Client: The target is a bacterial DUF2190 family protein: MSYQPGDRFTEVAGADLSTKRYHIVKLNTDGQVVLASAATDAIIGVLDNEPKQGEVAEVVTANGQGTFRVKAANATIAKDAFITTDANGKAVATTTTGNRVIGRAVRAFAANEIGEYIKANEKY

The starting nanobody is: QVQLVESGGSLVQPGGSLRLSCAASGRTSSLKSMGWFRQAPGKEREFVAAILLIIGVANYADSAKGRFTLSRDNTKNTVYLQMNSLKPDDTAVYYCAAFNRHLLGPPWESVDYWGQGTQVTVSS

Structure prediction before any mutation:
């Protein structure tokens, strides 16, 4: 796996995200990192550290290339499914046009597991 | 110390398309986000869309989702608003906005620089 410019984004955590590594995130109205809560949110990527509120959040960006990890919600995700967020920043499969996606499952995810996705900017 | 120049506003029929451009010049290295607001006669200026310049993630007002696409070309310090399926309610002066912070939405009071505006008119 190779590093690419623009694969990482850093900004202040707008909430306590210390238990939320691998959850899907967005920016709040103050430009700070918080969990995404709807599939139509402006998802910026997946959290890759454990910041408390006011600490720096490190985010694997939603655009670009590569294979990364995300926390599945309480449902399985099939191989190759497009992935969006549930209300708690966890990965769920989607086939809905207009939902924001972070990518596609590289292999099946069990419920509540951390699985692998490959970035894809489809279904915008 | 940042100047924003919009172009591309025109008269179009309902269902038509337009592409607006906004070029930034001056001390553009401070800019983190750019976007568009619009103002119809007798109405308040309202958010349309904004994009993070470093990673290209965009957010849209509900009225724009699915019809408008915001993109950027950092080599030209320019953002583009592709507007499809235009309706008479889209008639407004469209203002380019730029932010010194990573902001993807309202309020308009957080905008650091405004363009002069470009008129979009949708009528048969």
């Amino acid at each position: 796996m190779s590093y690419q410019p623009g694969d990482r984004f850093t900004e202040v955590a707008g909430a306590d995200l210390s238990t939320k590594r691998y959850h899907i995130v967005k920016l709040n109205t103050d430009g700070q990192v918080v969990l995404a809560s709807a599939a139509t949110d402006a998802i910026i990527g997946v959290l890759d550290n454990e910041p408390k509120q006011g600490e720096v959040a490190e985010v694997v960006t939603a655009n670009g290339q590569g294979t990364f990890r995300v926390k599945a919600a309480n449902a399985t995700i099939a191989k190759d499914a497009f992935i969006t967020t549930d209300a708690n920043g966890k990965a769920v499969a989607t086939t809905t046009t207009g939902n924001r996606v972070i990518g596609r499952a590289v292999r099946a995810f069990a419920a509540n597991e951390i699985g692998e996705y490959i970035k894809a900017n489809e279904k915008y | 110390q940042v100047q924003l120049v919009e172009s591309g506003g025109s008269l179009v029929q309902p269902g038509g398309s337009l592409r607006l451009s906004c070029a930034a010049s001056g001390r553009t290295s401070s800019l983190k986000s750019m976007g568009w607001f619009r103002q119809a006669p007798g109405k308040e200026r309202e958010f349309v869309a904004a994009i993070l310049l470093i990673i290209g993630v965009a957010n849209y007002a509900d009225s724009a989702k699915g019809r408008f696409t915001l993109s950027r070309d950092n080599t030209k310090n320019t953002v583009y608003l592709q507007m499809n399926s235009l309706k008479p309610d889209d008639t407004a002066v469209y203002y380019c906005a730029a932010f010194n912070r990573h902001l993807l939405g309202p309020p308009w009071e957080s905008v650091d620089y405004w363009g002069q505006g470009t008129q979009v008119t949708v009528s048969s």

Consultant: All structures and binding effects here are computed predictions, not experimental measurements.

Client: Numbering the nanobody sequentially, what do I54S, V57I and E109K do?

Consultant: They are expected to enhance affinity. In CDR3, E109 has no steady contact, whereas K109 meets target T29 and forms a salt bridge with target D30. In CDR2, I57 keeps valine's contact with target I44 and adds N63, while the smaller S54 only grazes target P5 and F9. Binder L103, L104 and P107 also gain contacts. The charge pairing plausibly helps, but no substitution can be credited alone. This becomes the baseline.

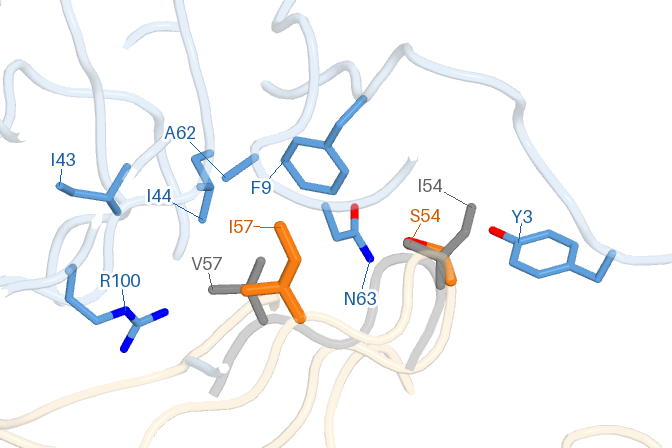
V57I and I54S near target F9, I44 and N63, with old side chains gray, new ones orange and target residues blue. Dashes in these pictures mark polar contacts in a single prediction; the text counts only contacts that most of the models share.

Client: What about L52W?

Consultant: Predicted binding is much weaker. L52 in CDR2 rests against target F9 and L27, while the tryptophan variant cannot be placed reliably. Its double ring is probably too bulky there.

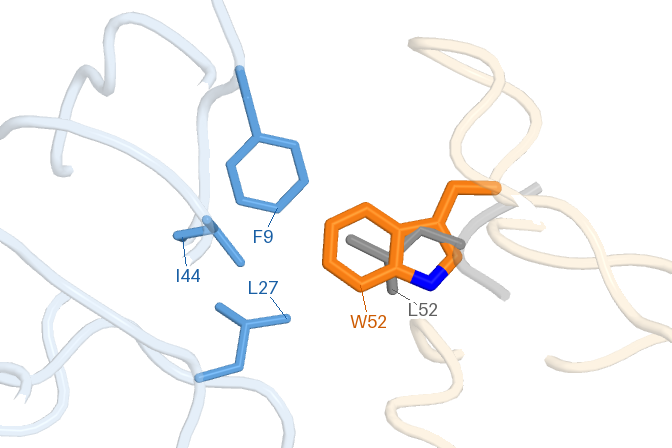
L52W beside target F9, L27 and I44.

Client: And I55Q, N59D and L104I?

Consultant: Computed binding goes down sharply. Q55 keeps the contact with target F9 and the backbone hydrogen bond to N63, but loses T61. I104 only brushes target L27 and A42, where leucine sat against A42. D59 turns a hydrogen bond with target R100 into a salt bridge, which apparently cannot offset the poorer packing.

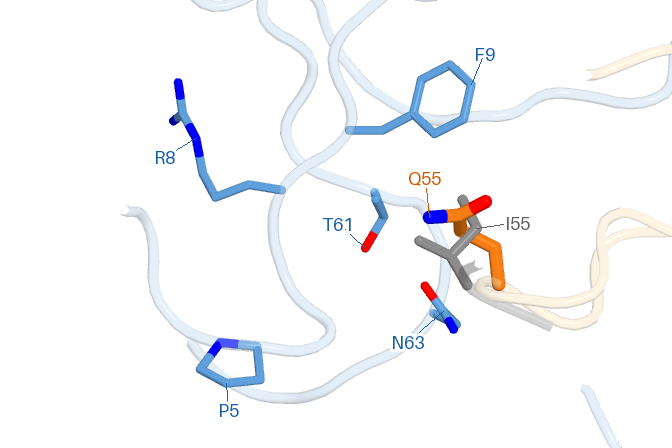
I55Q near target F9, T61 and N63.

Client: How does I57H fare?

Consultant: The modelled interface deteriorates greatly. Histidine still meets target I44 and N63, and adds hydrogen bonds to N63 and the I43 backbone. But the nanobody shifts, losing the backbone bonds from its I55 to target N63 and its A58 to target R100, plus L104's contact with target A42. The polar ring seems to fit only at its neighbours' expense.

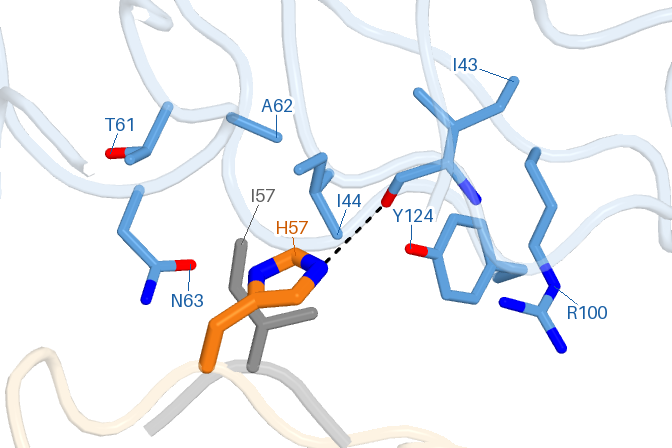
I57H among target I43, I44 and N63.

Client: Next, L53V, G56E and I57L?

Consultant: These are expected to reduce affinity greatly, leaving no trustworthy binding arrangement. In the baseline, L53 has no steady contact, G56 skims target N63, and I57 meets I44 and N63. Losing glycine's flexibility might distort CDR2, but this round cannot separate the three.

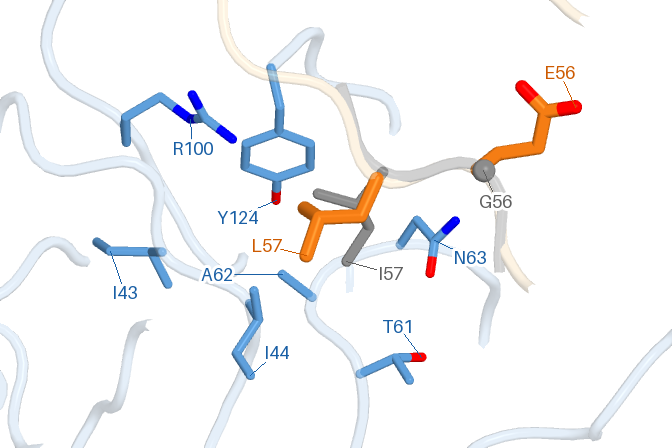
I57L and G56E laid onto the earlier design's pose, near target I44 and N63.

Client: What does G105D do?

Consultant: Predicted binding is stronger, so it joins the baseline. Neither glycine nor aspartate holds a steady target contact at this CDR3 position, so contacts don't explain the gain.

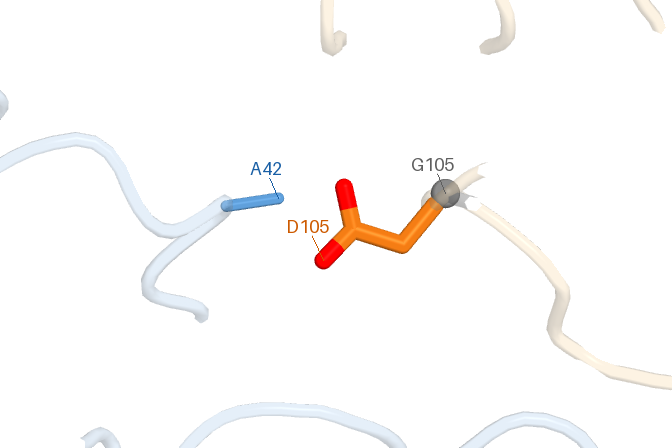
G105D near target A42.

Client: And I57L with P107T?

Consultant: The modelled interface improves, and both carry forward. L57 meets the same target I44 and N63 as isoleucine, while T107 drops proline's faint touch on target T29. Binder R101 gains contact with target D30, and L104 loosens from A42. Either substitution could be responsible, but leucine at 57 is evidently acceptable in this background.

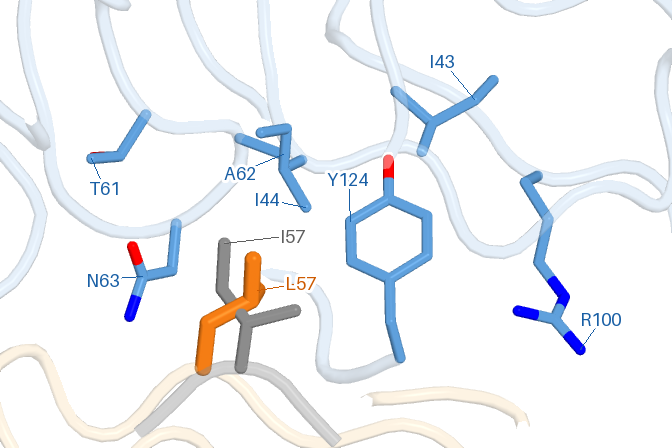
I57L beside target I44 and N63.

Client: What happens with D105N?

Consultant: Computed binding goes down. D105, which by now grazes target A42, gives way to an asparagine without steady contact. Binder L104 regains A42, but R101 loses target D30 and L103 loses T29. Since the two side chains are similar in size, the charge may help position CDR3.

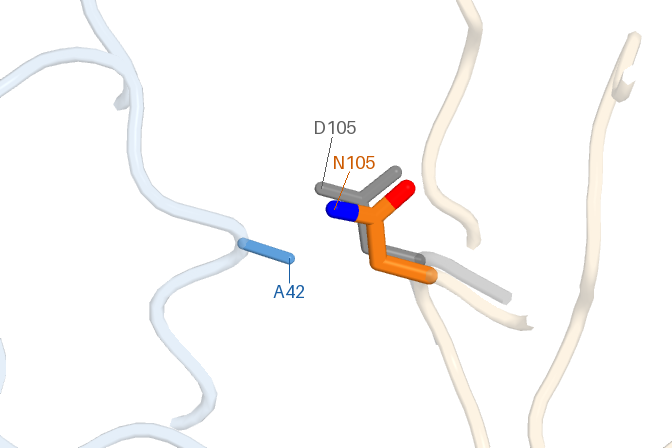
D105N near target A42.

Client: How about S54I, L103N and L104F?

Consultant: Predicted binding is far weaker. I54 restores fuller contact with target F9, and F104 settles against A42 and I44, which leucine only brushed. However, polar N103 loses target T29, and binder H102 loses L27. The added bulk may not make up for those CDR3 losses.

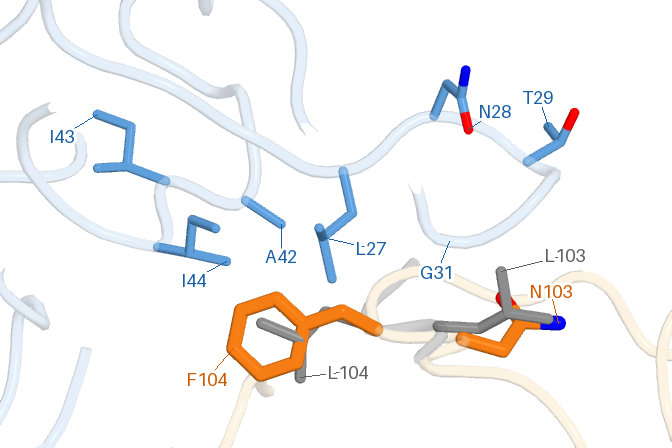
L104F and L103N near target T29, A42 and I44.

Client: What does L57Y give?

Consultant: It is expected to reduce affinity. Tyrosine keeps target I44 and N63, adds I43 and A62, and hydrogen-bonds to R100 and the I43 backbone. Meanwhile, binder L104 takes over target L27 from H102. The large ring may unsettle the fit despite its extra contacts.

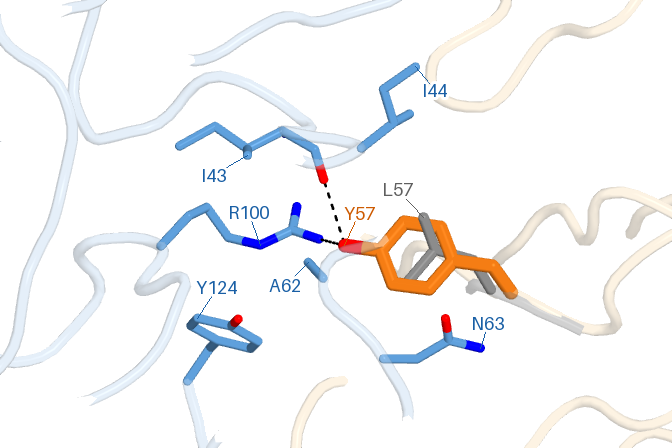
L57Y among target I43, I44, A62, N63 and R100.

Client: And G56F, L103T and D105E?

Consultant: The modelled interface deteriorates. F56 only skims target N63, as glycine did, and the shorter T103 gives up T29 for a faint touch on L27. E105 reaches target A42 but brings its negative charge close to target D41. Repulsion and lost packing are both plausible causes.

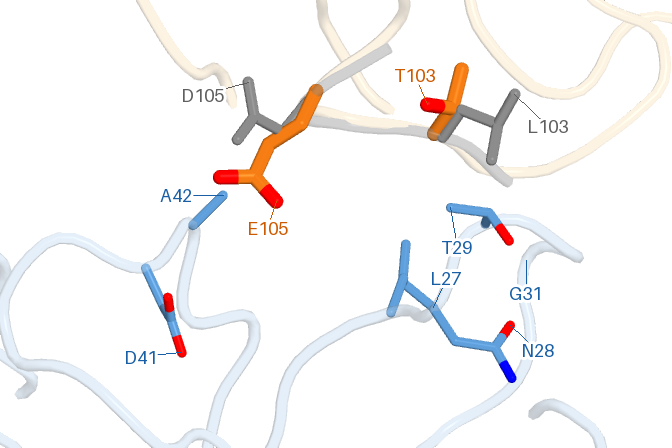
L103T and D105E near target L27, T29, D41 and A42.

Client: What about L57N?

Consultant: Computed binding drops steeply. Asparagine keeps target N63 but loses I44, and binder H102 loses target L27. Being near leucine in size but polar, it suggests that hydrophobic contact with I44 matters.

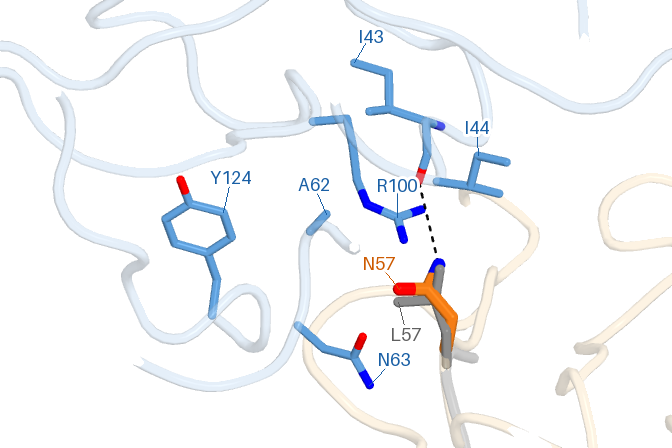
L57N beside target I44 and N63.

Client: And I55E?

Consultant: Predicted binding is much weaker, with no dependable docked position. I55 lies against target F9 and T61, and burying a charge there would probably be costly. That fits the earlier glutamine variant, though it carried other substitutions.

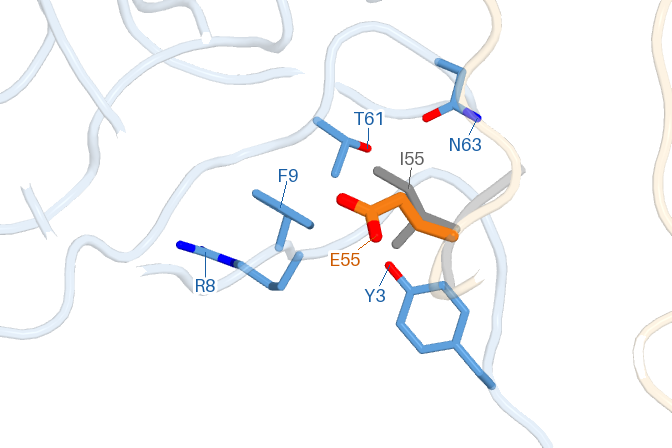
I55E laid onto the earlier design's pose, near target F9, T61 and N63.

Client: How do L57I, L103M and L104V fare?

Consultant: The modelled interface deteriorates severely. I57 retains target I44 and N63, but M103 only brushes T29, D30 and G31, and V104 grazes L27 and A42. Binder R101 loses target D30, and H102 loses L27. Isoleucine served at 57 in earlier baselines, so I suspect the CDR3 substitutions.

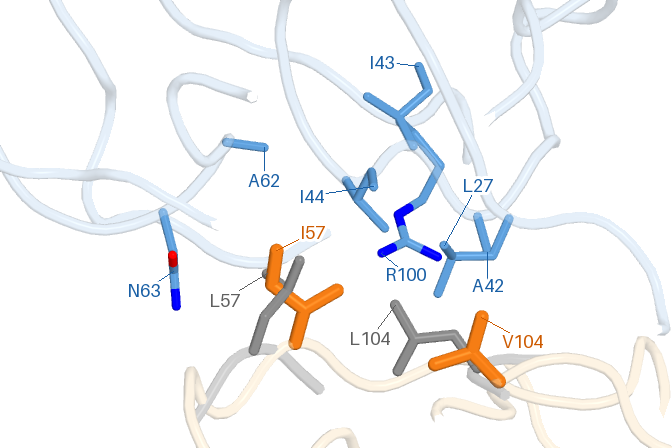
L57I and L104V near target L27, A42, I44 and N63.

Client: What about A58D, N59D and D105Y?

Consultant: Together they are expected to reduce affinity. D58 just reaches target Y124, where alanine had no steady contact. D59 again forms a salt bridge with target R100, and Y105 rests on A42. These gains don't explain the decline, though removing D105 also hurt when tried alone.

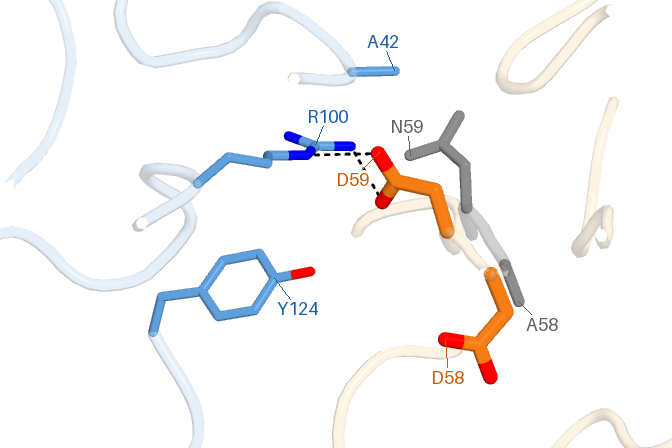
N59D and A58D near target A42, R100 and Y124.

Client: And S54I with L57Y?

Consultant: Computed binding goes down a long way. I54 presses more fully on target F9, and Y57 again bonds to R100 and the I43 backbone, while binder H102 loses target L27. The drop exceeds that for L57Y alone, suggesting serine suits position 54 better, at least alongside tyrosine.

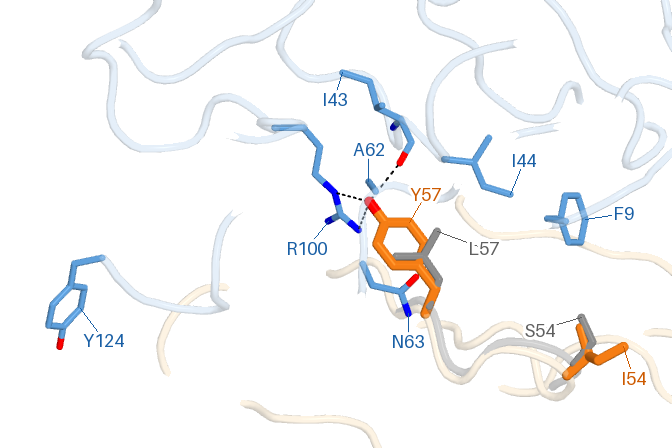
L57Y and S54I near target F9, I43, I44 and R100.

Client: Which design comes out best overall?

Consultant: The one carrying I54S, V57L, G105D, P107T and E109K. Its predicted binding is far stronger than the starting design's, and its interface is modelled with confidence: QVQLVESGGSLVQPGGSLRLSCAASGRTSSLKSMGWFRQAPGKEREFVAAILLSIGLANYADSAKGRFTLSRDNTKNTVYLQMNSLKPDDTAVYYCAAFNRHLLDPTWKSVDYWGQGTQVTVSS

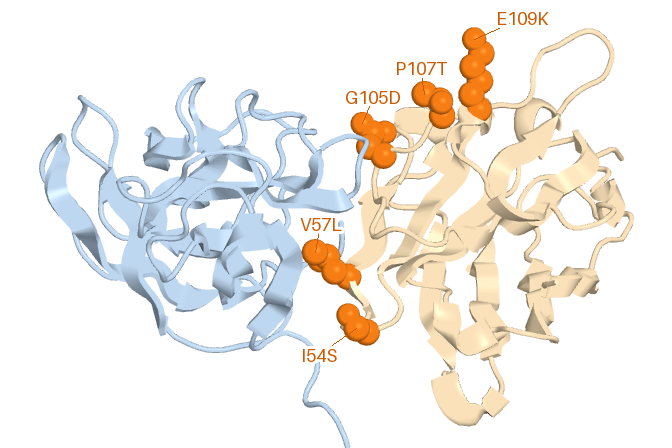
The final complex, with the target pale blue, the binder pale orange and side chains that differ from the start as orange spheres.

Client: So what does this target want from a binder?

Consultant: The predictions favor medium-sized aliphatic side chains in CDR2: L52 against target F9 and L27, I55 against F9 and T61, and L57 against I44 and N63. In CDR3, they favor keeping R101 beside target D30, L103 on T29, and H102 against F9 and L27 with its hydrogen bond to E11. Further hydrogen bonds run from binder N59 to target R100, the I55 backbone to target N63, and framework K65 to the target G98 backbone. Aspartate is preferred at 105 and probably serine at 54, while T107 and K109 are supported only in combinations.

They disfavor tryptophan at 52, charge at 55, and polar or aromatic residues at 57. Every variant replacing L103 or L104 also fares worse, though always with other substitutions. Extra hydrogen bonds or salt bridges do not reliably strengthen predicted binding, especially when existing packing suffers.